# Fitting a minibinder to pyridoxamine 5'-phosphate oxidase

The binder covers a patch of strands, loops and helices on pyridoxamine 5'-phosphate oxidase from Actinomycetota, where nonpolar and aromatic side chains lie among charged ones. A 73-residue minibinder meets this surface mainly through its first and third helices.

Target sequence: MHAKIDRRFSDPSAKPTPWETTERTLRDAELYWITTVRADGRPHVTPLVGVLHAGALHFCTGLREQKYRNLQAQSALALTTGANTWAAGLDVVVEGVATRLDDNAELQAVADAYVDKYGEVWRFTVGDGVFDDNEGGPAAVFRVDAGKVIAFAKAPHGQTTYAP

Starting binder: SYEGLSREERKRAYEEALREFKRVMREIRRKADNGEEIDMESVLAFMRELAKNPDNKPMYLQLWLLLHGVADR

In silico complex, binder last:
């Protein structure tokens, strides 16, 4: 991934944010905000957890939740993470499409990543193409196939995008 | 306080919190699925108890997200 800083909208002293820094920010983020699109075109935004696995963000959602219904009609989404402070941190926006995973071996690898990141209480049981636990019921698992990743550095401010 | 407990005392406290967490999560799910009213005063009191020990953070996060998902159904 090659970093490209936007000189039009970056401090002259800002340097491109290396992909490794942005990837680590995405990997280590405790929470993300997911934006999906309702059938009528209105945005729907909620917090969620997620894991970086095999170079892509993954998340899951219950089958009765609005974001699941939105993704059945339109696979377009955005995932964002960052602090709501203007002078510190890195804010990252991932725009892409959600691809459903239903292969149990791949699901197991993602379930293991949840435990590695969030601890044993987050262990999902894998079966029949879904995650399940004793408390949450069935959840569909999605991989985010990124079309655009933007990193917003602060102090000095800079905008960096990434290309293969 | 949790900071004053021995390692074994903290482990027992965590395990008790975990058992109660599983019970509370199941009850919230059951009530939501059946259209029953959730006793939010009791749930919020339990969340405050969870928050007293940093080791409970993964449980707190999961419960917080469950409540958000139920509200968003």
């Amino acid at each position: 991934m090659h970093a490209k800083i936007d000189r039009r909208f970056s401090d002259p002293s800002a340097k491109p944010t290396p992909w490794e820094t942005t990837e680590r920010t995405l990997r280590d983020a405790e929470l993300y905000w997911i934006t999906t699109v309702r059938a009528d075109g209105r945005p729907h935004v909620t917090p969620l957890v997620g894991v970086l696995h095999a170079g892509a963000l993954h998340f899951c959602t219950g089958l009765r939740e609005q974001k699941y219904r939105n993704l059945q009609a339109q696979s377009a989404l955005a995932l964002t993470t960052g602090a709501n402070t203007w002078a510190a941190g890195l804010d990252v926006v991932v725009e892409g499409v959600a691809t459903r995973l239903d292969d149990n071996a791949e699901l197991q690898a993602v379930a293991d990543a949840y435990v590695d990141k969030y601890g044993e209480v987050w262990r999902f049981t894998v079966g029949d193409g879904v995650f399940d636990d004793n408390e949450g019921g069935p959840a569909a698992v999605f991989r985010v196939d990124a079309g655009k990743v933007i990193a917003f550095a602060k102090a000095p401010h800079g905008q960096t995008t990434y290309a293969p | 306080s949790y900071e004053g407990l021995s390692r074994e005392e903290r482990k027992r406290a965590y395990e008790e919190a975990l058992r109660e967490f599983k019970r509370v999560m199941r009850e919230i799910r059951r009530k939501a699925d059946n259209g029953e009213e959730i006793d939010m005063e009791s749930v919020l009191a339990f969340m405050r108890e969870l928050a007293k020990n940093p080791d409970n953070k993964p449980m707190y996060l999961q419960l917080w997200l469950l409540l958000h998902g139920v509200a968003d159904r």

All structures here are models, and every effect on binding is computed rather than measured. Each mutant is made from and compared with the template, the most favorably scored design up to that point. Substitutions are always in the binder.

## Mutant 1

What do P58→Y and L65→F, both in helix 3, do?

They are predicted to weaken binding. In the template, P58 makes a backbone hydrogen bond with target W122, and L65 rests against target P47, V49 and W122. The aromatic rings may be too bulky, but the mutant cannot be placed reliably enough to tell.

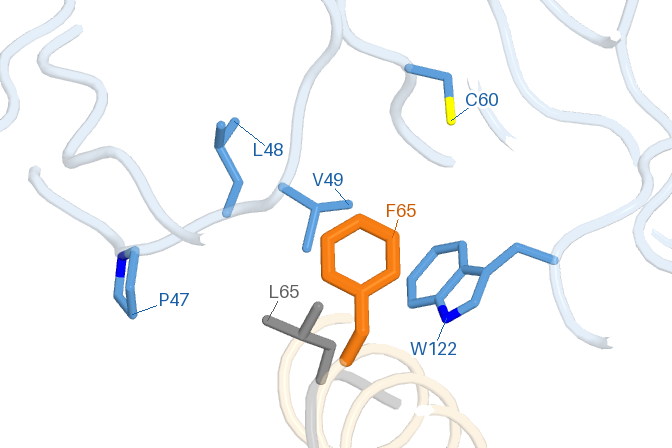
L65→F near target P47, V49 and W122, with the old side chain gray, the new one orange and the target blue. These views use one predicted model apiece and draw its polar contacts as dashes; a bond that most other predictions lack is treated as absent in the text.

## Mutant 2

How does binding respond to Q62→K in helix 3 and R73→K at the C-terminus?

It is predicted to strengthen, and this mutant becomes the template. K62 keeps glutamine's contacts with the target's V121 backbone and W122, and adds a salt bridge to target D133. K73 no longer puts positive charge beside target R64. Either change could help.

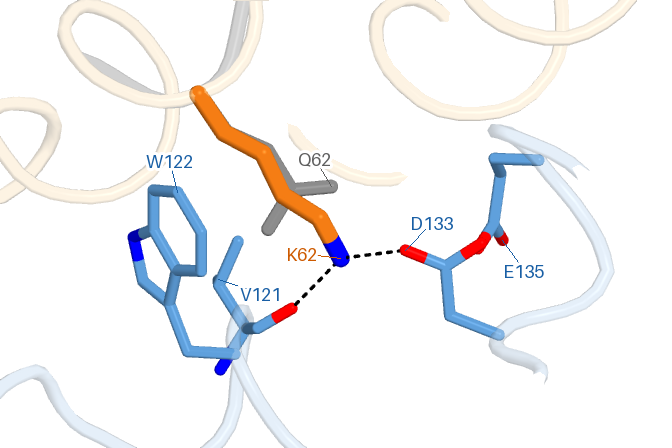
Q62→K with target V121, W122, D133 and E135.

## Mutant 3

What follows from Y14→F, P58→A, K62→R and G69→V?

A predicted loss follows. A58 lacks proline's backbone hydrogen bond with target W122, and F14 gives up a faint contact with target V121. R62 preserves the bridge to target D133 and V69 reaches target E65, but the combination still falls short.

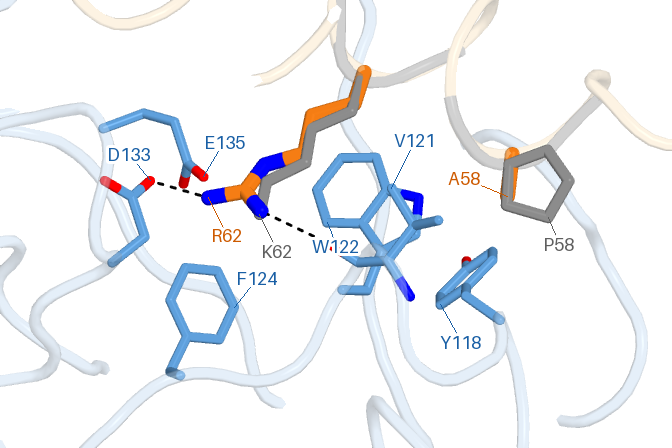
K62→R and P58→A near target V121, W122 and D133.

## Mutant 4

What happens with K22→E in helix 1 and D72→T in helix 3?

Binding is predicted to weaken. E22 brings negative charge near target E135, while T72 loses aspartate's hydrogen bond to target H44. Repulsion and the missing bond are both plausible causes.

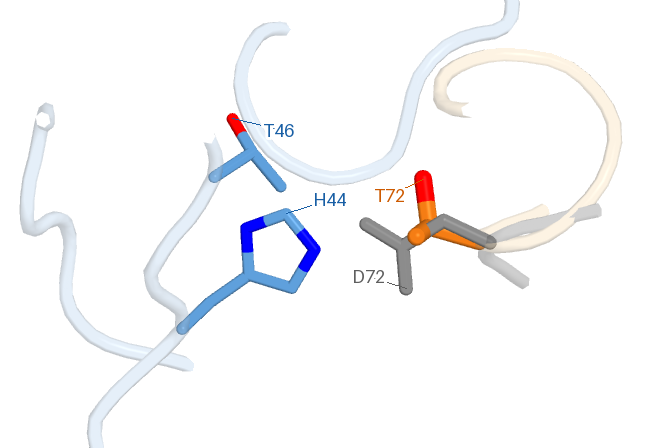
D72→T beside target H44 and T46.

## Mutant 5

How do L65→M and H68→I, a helical turn apart, fare?

They give a large predicted gain and are carried forward. M65 retains leucine's contacts with target P47, V49 and W122 and also reaches L48. I68 covers target T46 and P47, as histidine does. Flexible methionine and nonpolar isoleucine probably fit this largely hydrophobic stretch better, though their contributions cannot be separated.

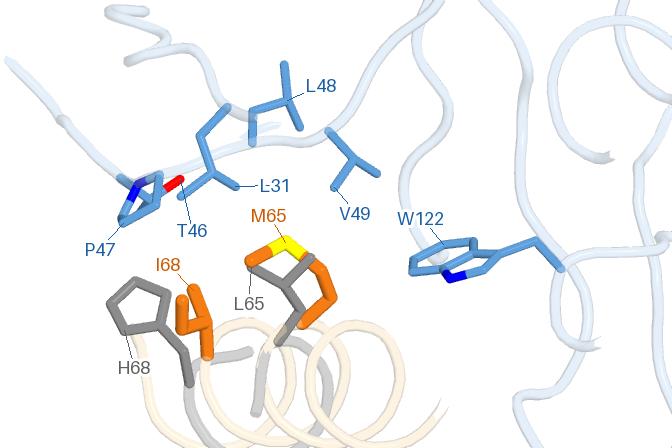
L65→M and H68→I with target T46, P47, L48, V49 and W122.

## Mutant 6

What is the effect of E3→A, I28→V, N53→D and K73→E?

The set is predicted to strengthen binding, and all four enter the template. Only position 73 touches the target consistently. Lysine there makes a backbone hydrogen bond with target R38 but sits near the positive R69. Glutamate instead lies against target R64, and binder D72 gains contact with target Q66. Charge reversal is a likely explanation, although the other substitutions may act indirectly.

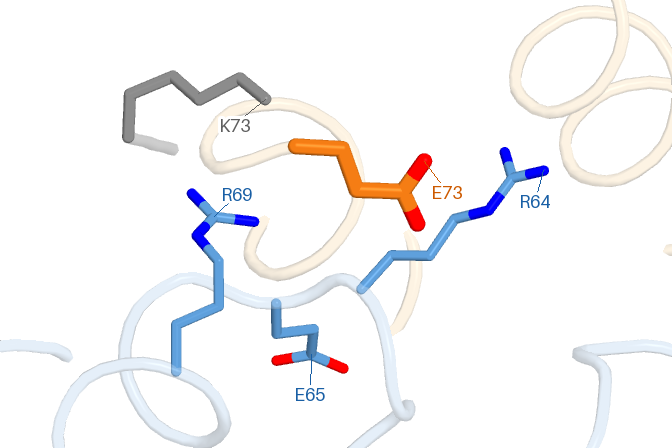
K73→E near target R64, E65 and R69, with the old binder laid onto the new pose.

## Mutant 7

What comes of M25→E, K57→N, K62→M and I68→S?

The predicted loss is large, and the model finds no dependable binding position. In the template, K57 pairs with target E30, and K62 now bridges target D133 and E135. Both charges disappear. Possible further costs are an acid at position 25, which faces target E135, and less nonpolar cover for target P47.

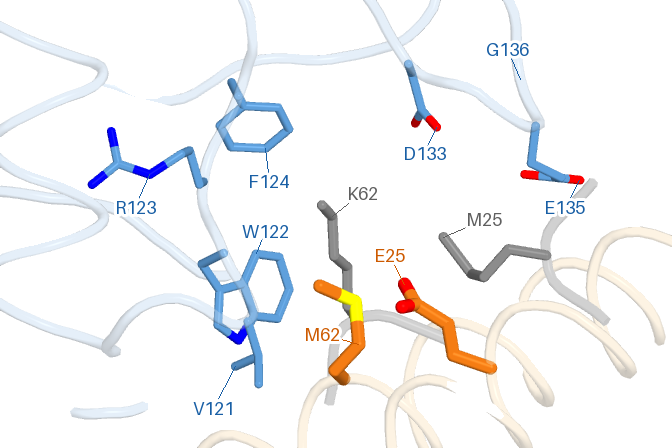
K62→M and M25→E near target W122, D133 and E135.

## Mutant 8

How does the template take D33→P, P58→L, K62→V and E73→D?

Binding is predicted to weaken sharply, with the binder's placement uncertain. The substitutions remove the charges that pair D33 with target R64 and K62 with target D133 and E135. Proline might also distort the end of helix 1.

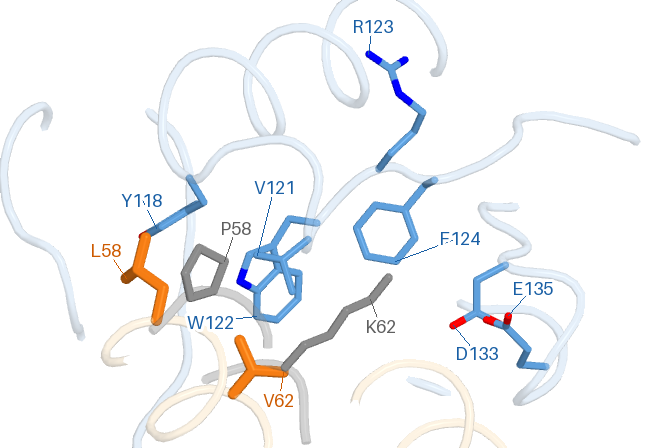
K62→V and P58→L near target V121, W122, D133 and E135.

## Mutant 9

What do R29→Y, K57→E, I68→H and E73→R bring?

They bring a large predicted loss. Y29 lies along target G136 and G137, but E57 forfeits the salt bridge to target E30, and R73 sets positive charge against target R64. H68 keeps target P47 but not T46. The two charge reversals are reasonable suspects.

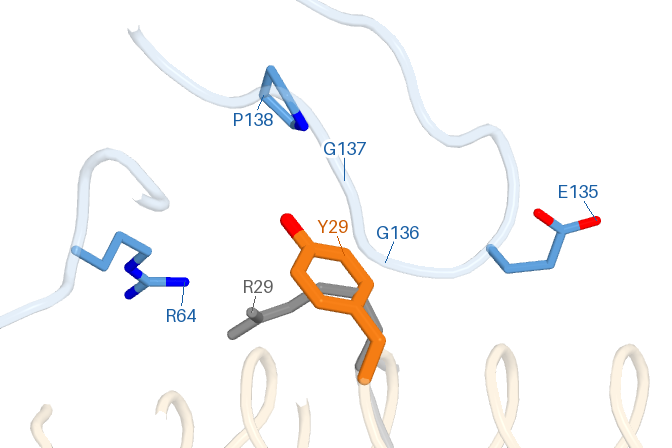
R29→Y with target R64, G136 and G137.

## Mutant 10

Where do F21→L, K62→R, W64→Q and E73→D leave binding?

The prediction is weaker binding. L21 only grazes target V121, and Q64 abandons tryptophan's contacts with target L31 and P47, suggesting a cost from lost nonpolar contact. R62 bridges target D133 but not E135. A new salt bridge from D73 to target R38 does not rescue the mutant.

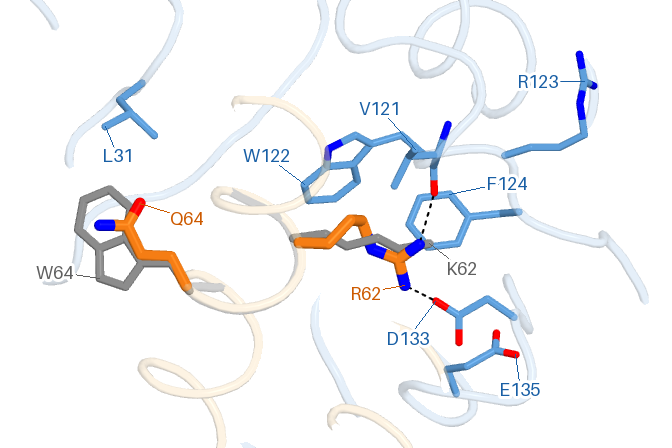
K62→R and W64→Q with target L31, W122, D133 and E135.

## Mutant 11

What results from pairing D33→Q with K62→R?

A steep predicted loss results. Neutral Q33 cannot form aspartate's salt bridge with target R64. R62 again holds target D133 without E135, and binder K22 also loses contact with E135. Poorer charge pairing probably outweighs a new bridge from binder R29 to target D133.

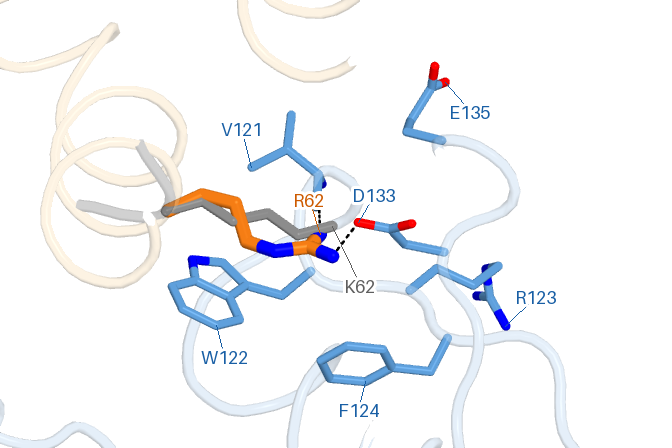
K62→R among target W122, F124, D133 and E135.

## Mutant 12

How do D33→E, P58→E, L61→Y and E73→G change things?

They are predicted to weaken binding greatly. E33 keeps the charge yet loses the bridge to target R64, hinting that length matters. Y61 merely brushes target W122, whereas leucine nestles among target V49, Y118 and W122. E58 touches target Y118, G119 and V121 but lacks the backbone bond to W122, and G73 leaves target R64.

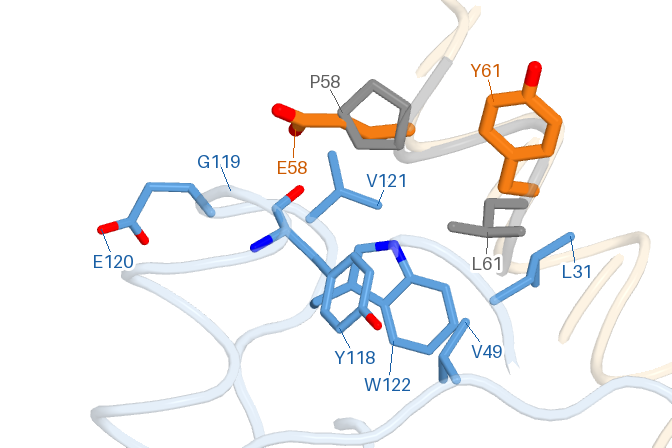
P58→E and L61→Y near target V49, Y118, V121 and W122.

## Mutant 13

What about Y14→Q in helix 1 with G69→I in helix 3?

The pair gives a predicted loss. Q14 drops tyrosine's slight contact with target V121. I69 presses against target E65, while binder K22, K62 and D72 each lose contact elsewhere. As with valine earlier, bulk at 69 may nudge the binder out of place, but both mutants also replace Y14.

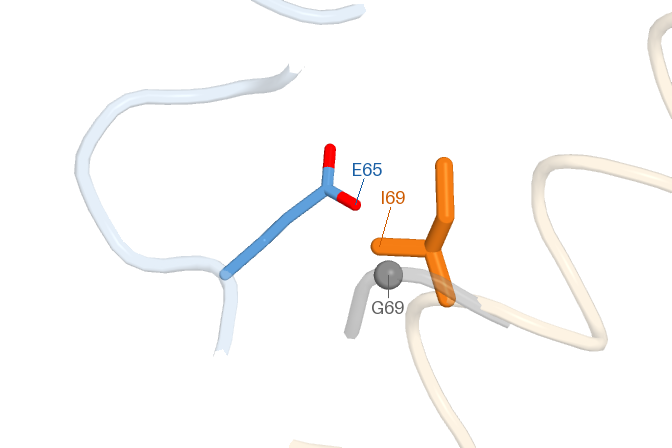
G69→I beside target E65.

## Mutant 14

What do K57→N and K62→I do together?

Predicted binding falls sharply, and no trustworthy arrangement of the complex emerges. Neither new side chain can form the lysines' salt bridges with target E30, D133 and E135. This suggests that at least one of these charges anchors helix 3.

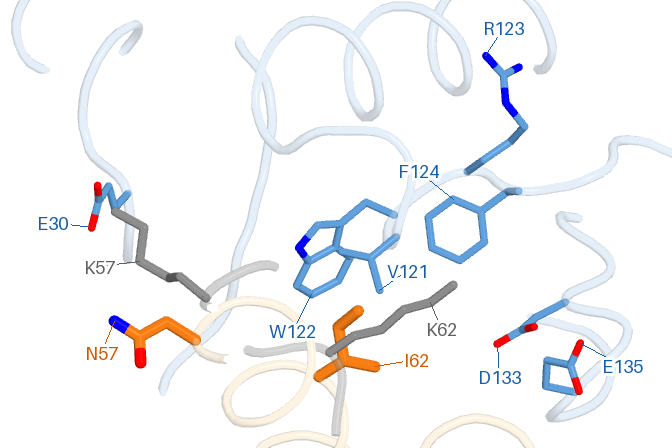
K62→I and K57→N near target E30, D133 and E135.

## Mutant 15

How does restoring the starting residues, K62→Q and E73→R, play out?

The result is a large predicted loss. Q62 keeps the hydrogen bond to target V121's backbone and the contact with W122, but not the bridges to D133 and E135. R73 again faces the positive target R64. Mismatched charge probably accounts for the decline.

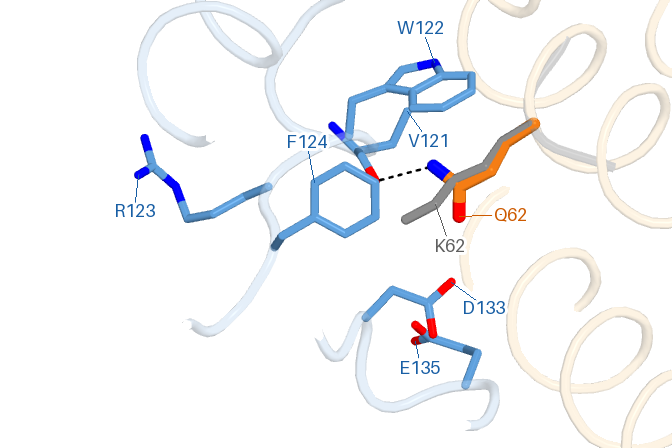
K62→Q with target V121, W122, D133 and E135.

## Mutant 16

What is the outcome of L61→V, I68→L, D72→L and E73→A?

Binding is predicted to weaken markedly. The shorter V61 retains target W122 but loses V49 and Y118, and L68 loses target T46. L72 touches target H44 without hydrogen bonding to it, and A73 only skims target R64. Looser packing and fewer polar bonds may both contribute.

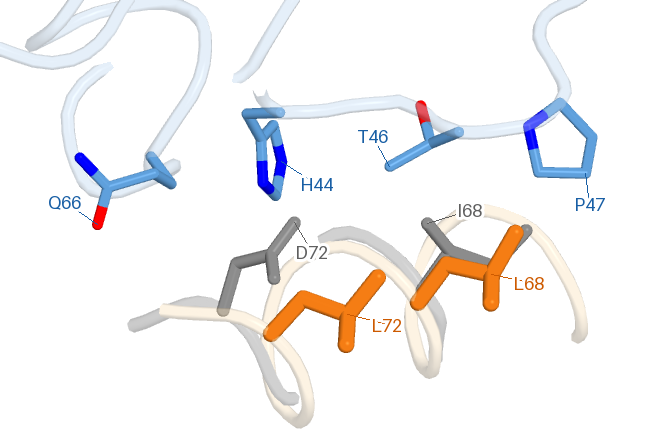
D72→L and I68→L with target H44, T46, P47 and Q66.

## What the target asks of a binder

Mutant 6 is the best design overall, with a confidently modelled interface and a large predicted gain over the start. It carries E3→A, I28→V, N53→D, Q62→K, L65→M, H68→I and R73→E.

Final binder: SYAGLSREERKRAYEEALREFKRVMREVRRKADNGEEIDMESVLAFMRELAKDPDNKPMYLKLWMLLIGVADE

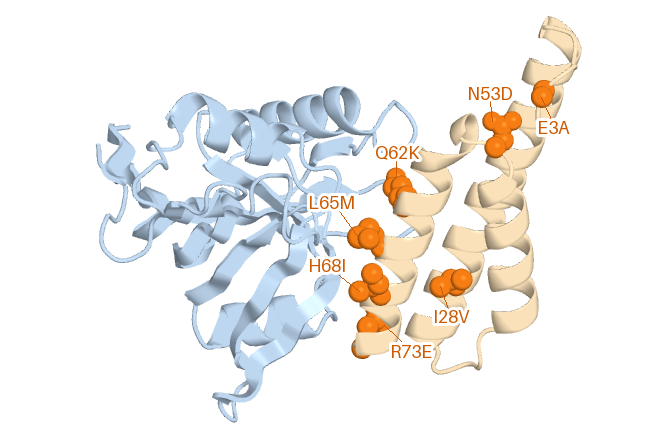
The final complex, with the target pale blue, the binder pale orange and side chains that differ from the start as orange spheres.

The predictions favor a nonpolar face on helix 3, with binder L61, W64, M65 and I68 covering the target surface formed by L31, T46 to V49, Y118 and W122. Binder F21 and M59 rest against target V121, and P58 makes a backbone hydrogen bond with W122.

Around this core they favor complementary polar residues: lysine at 57 for target E30, lysine at 62 for target D133 and E135, aspartate at 33 and glutamate at 73 by target R64, and aspartate at 72 for target H44.

They disfavor losing those lysines, placing acids near target E135 or positive charge at 73, resizing L61 and adding bulk at 69. Even the conservative K62→R and D33→E appear only in mutants with predicted losses. Because every mutant combines substitutions, each single-position preference remains an inference.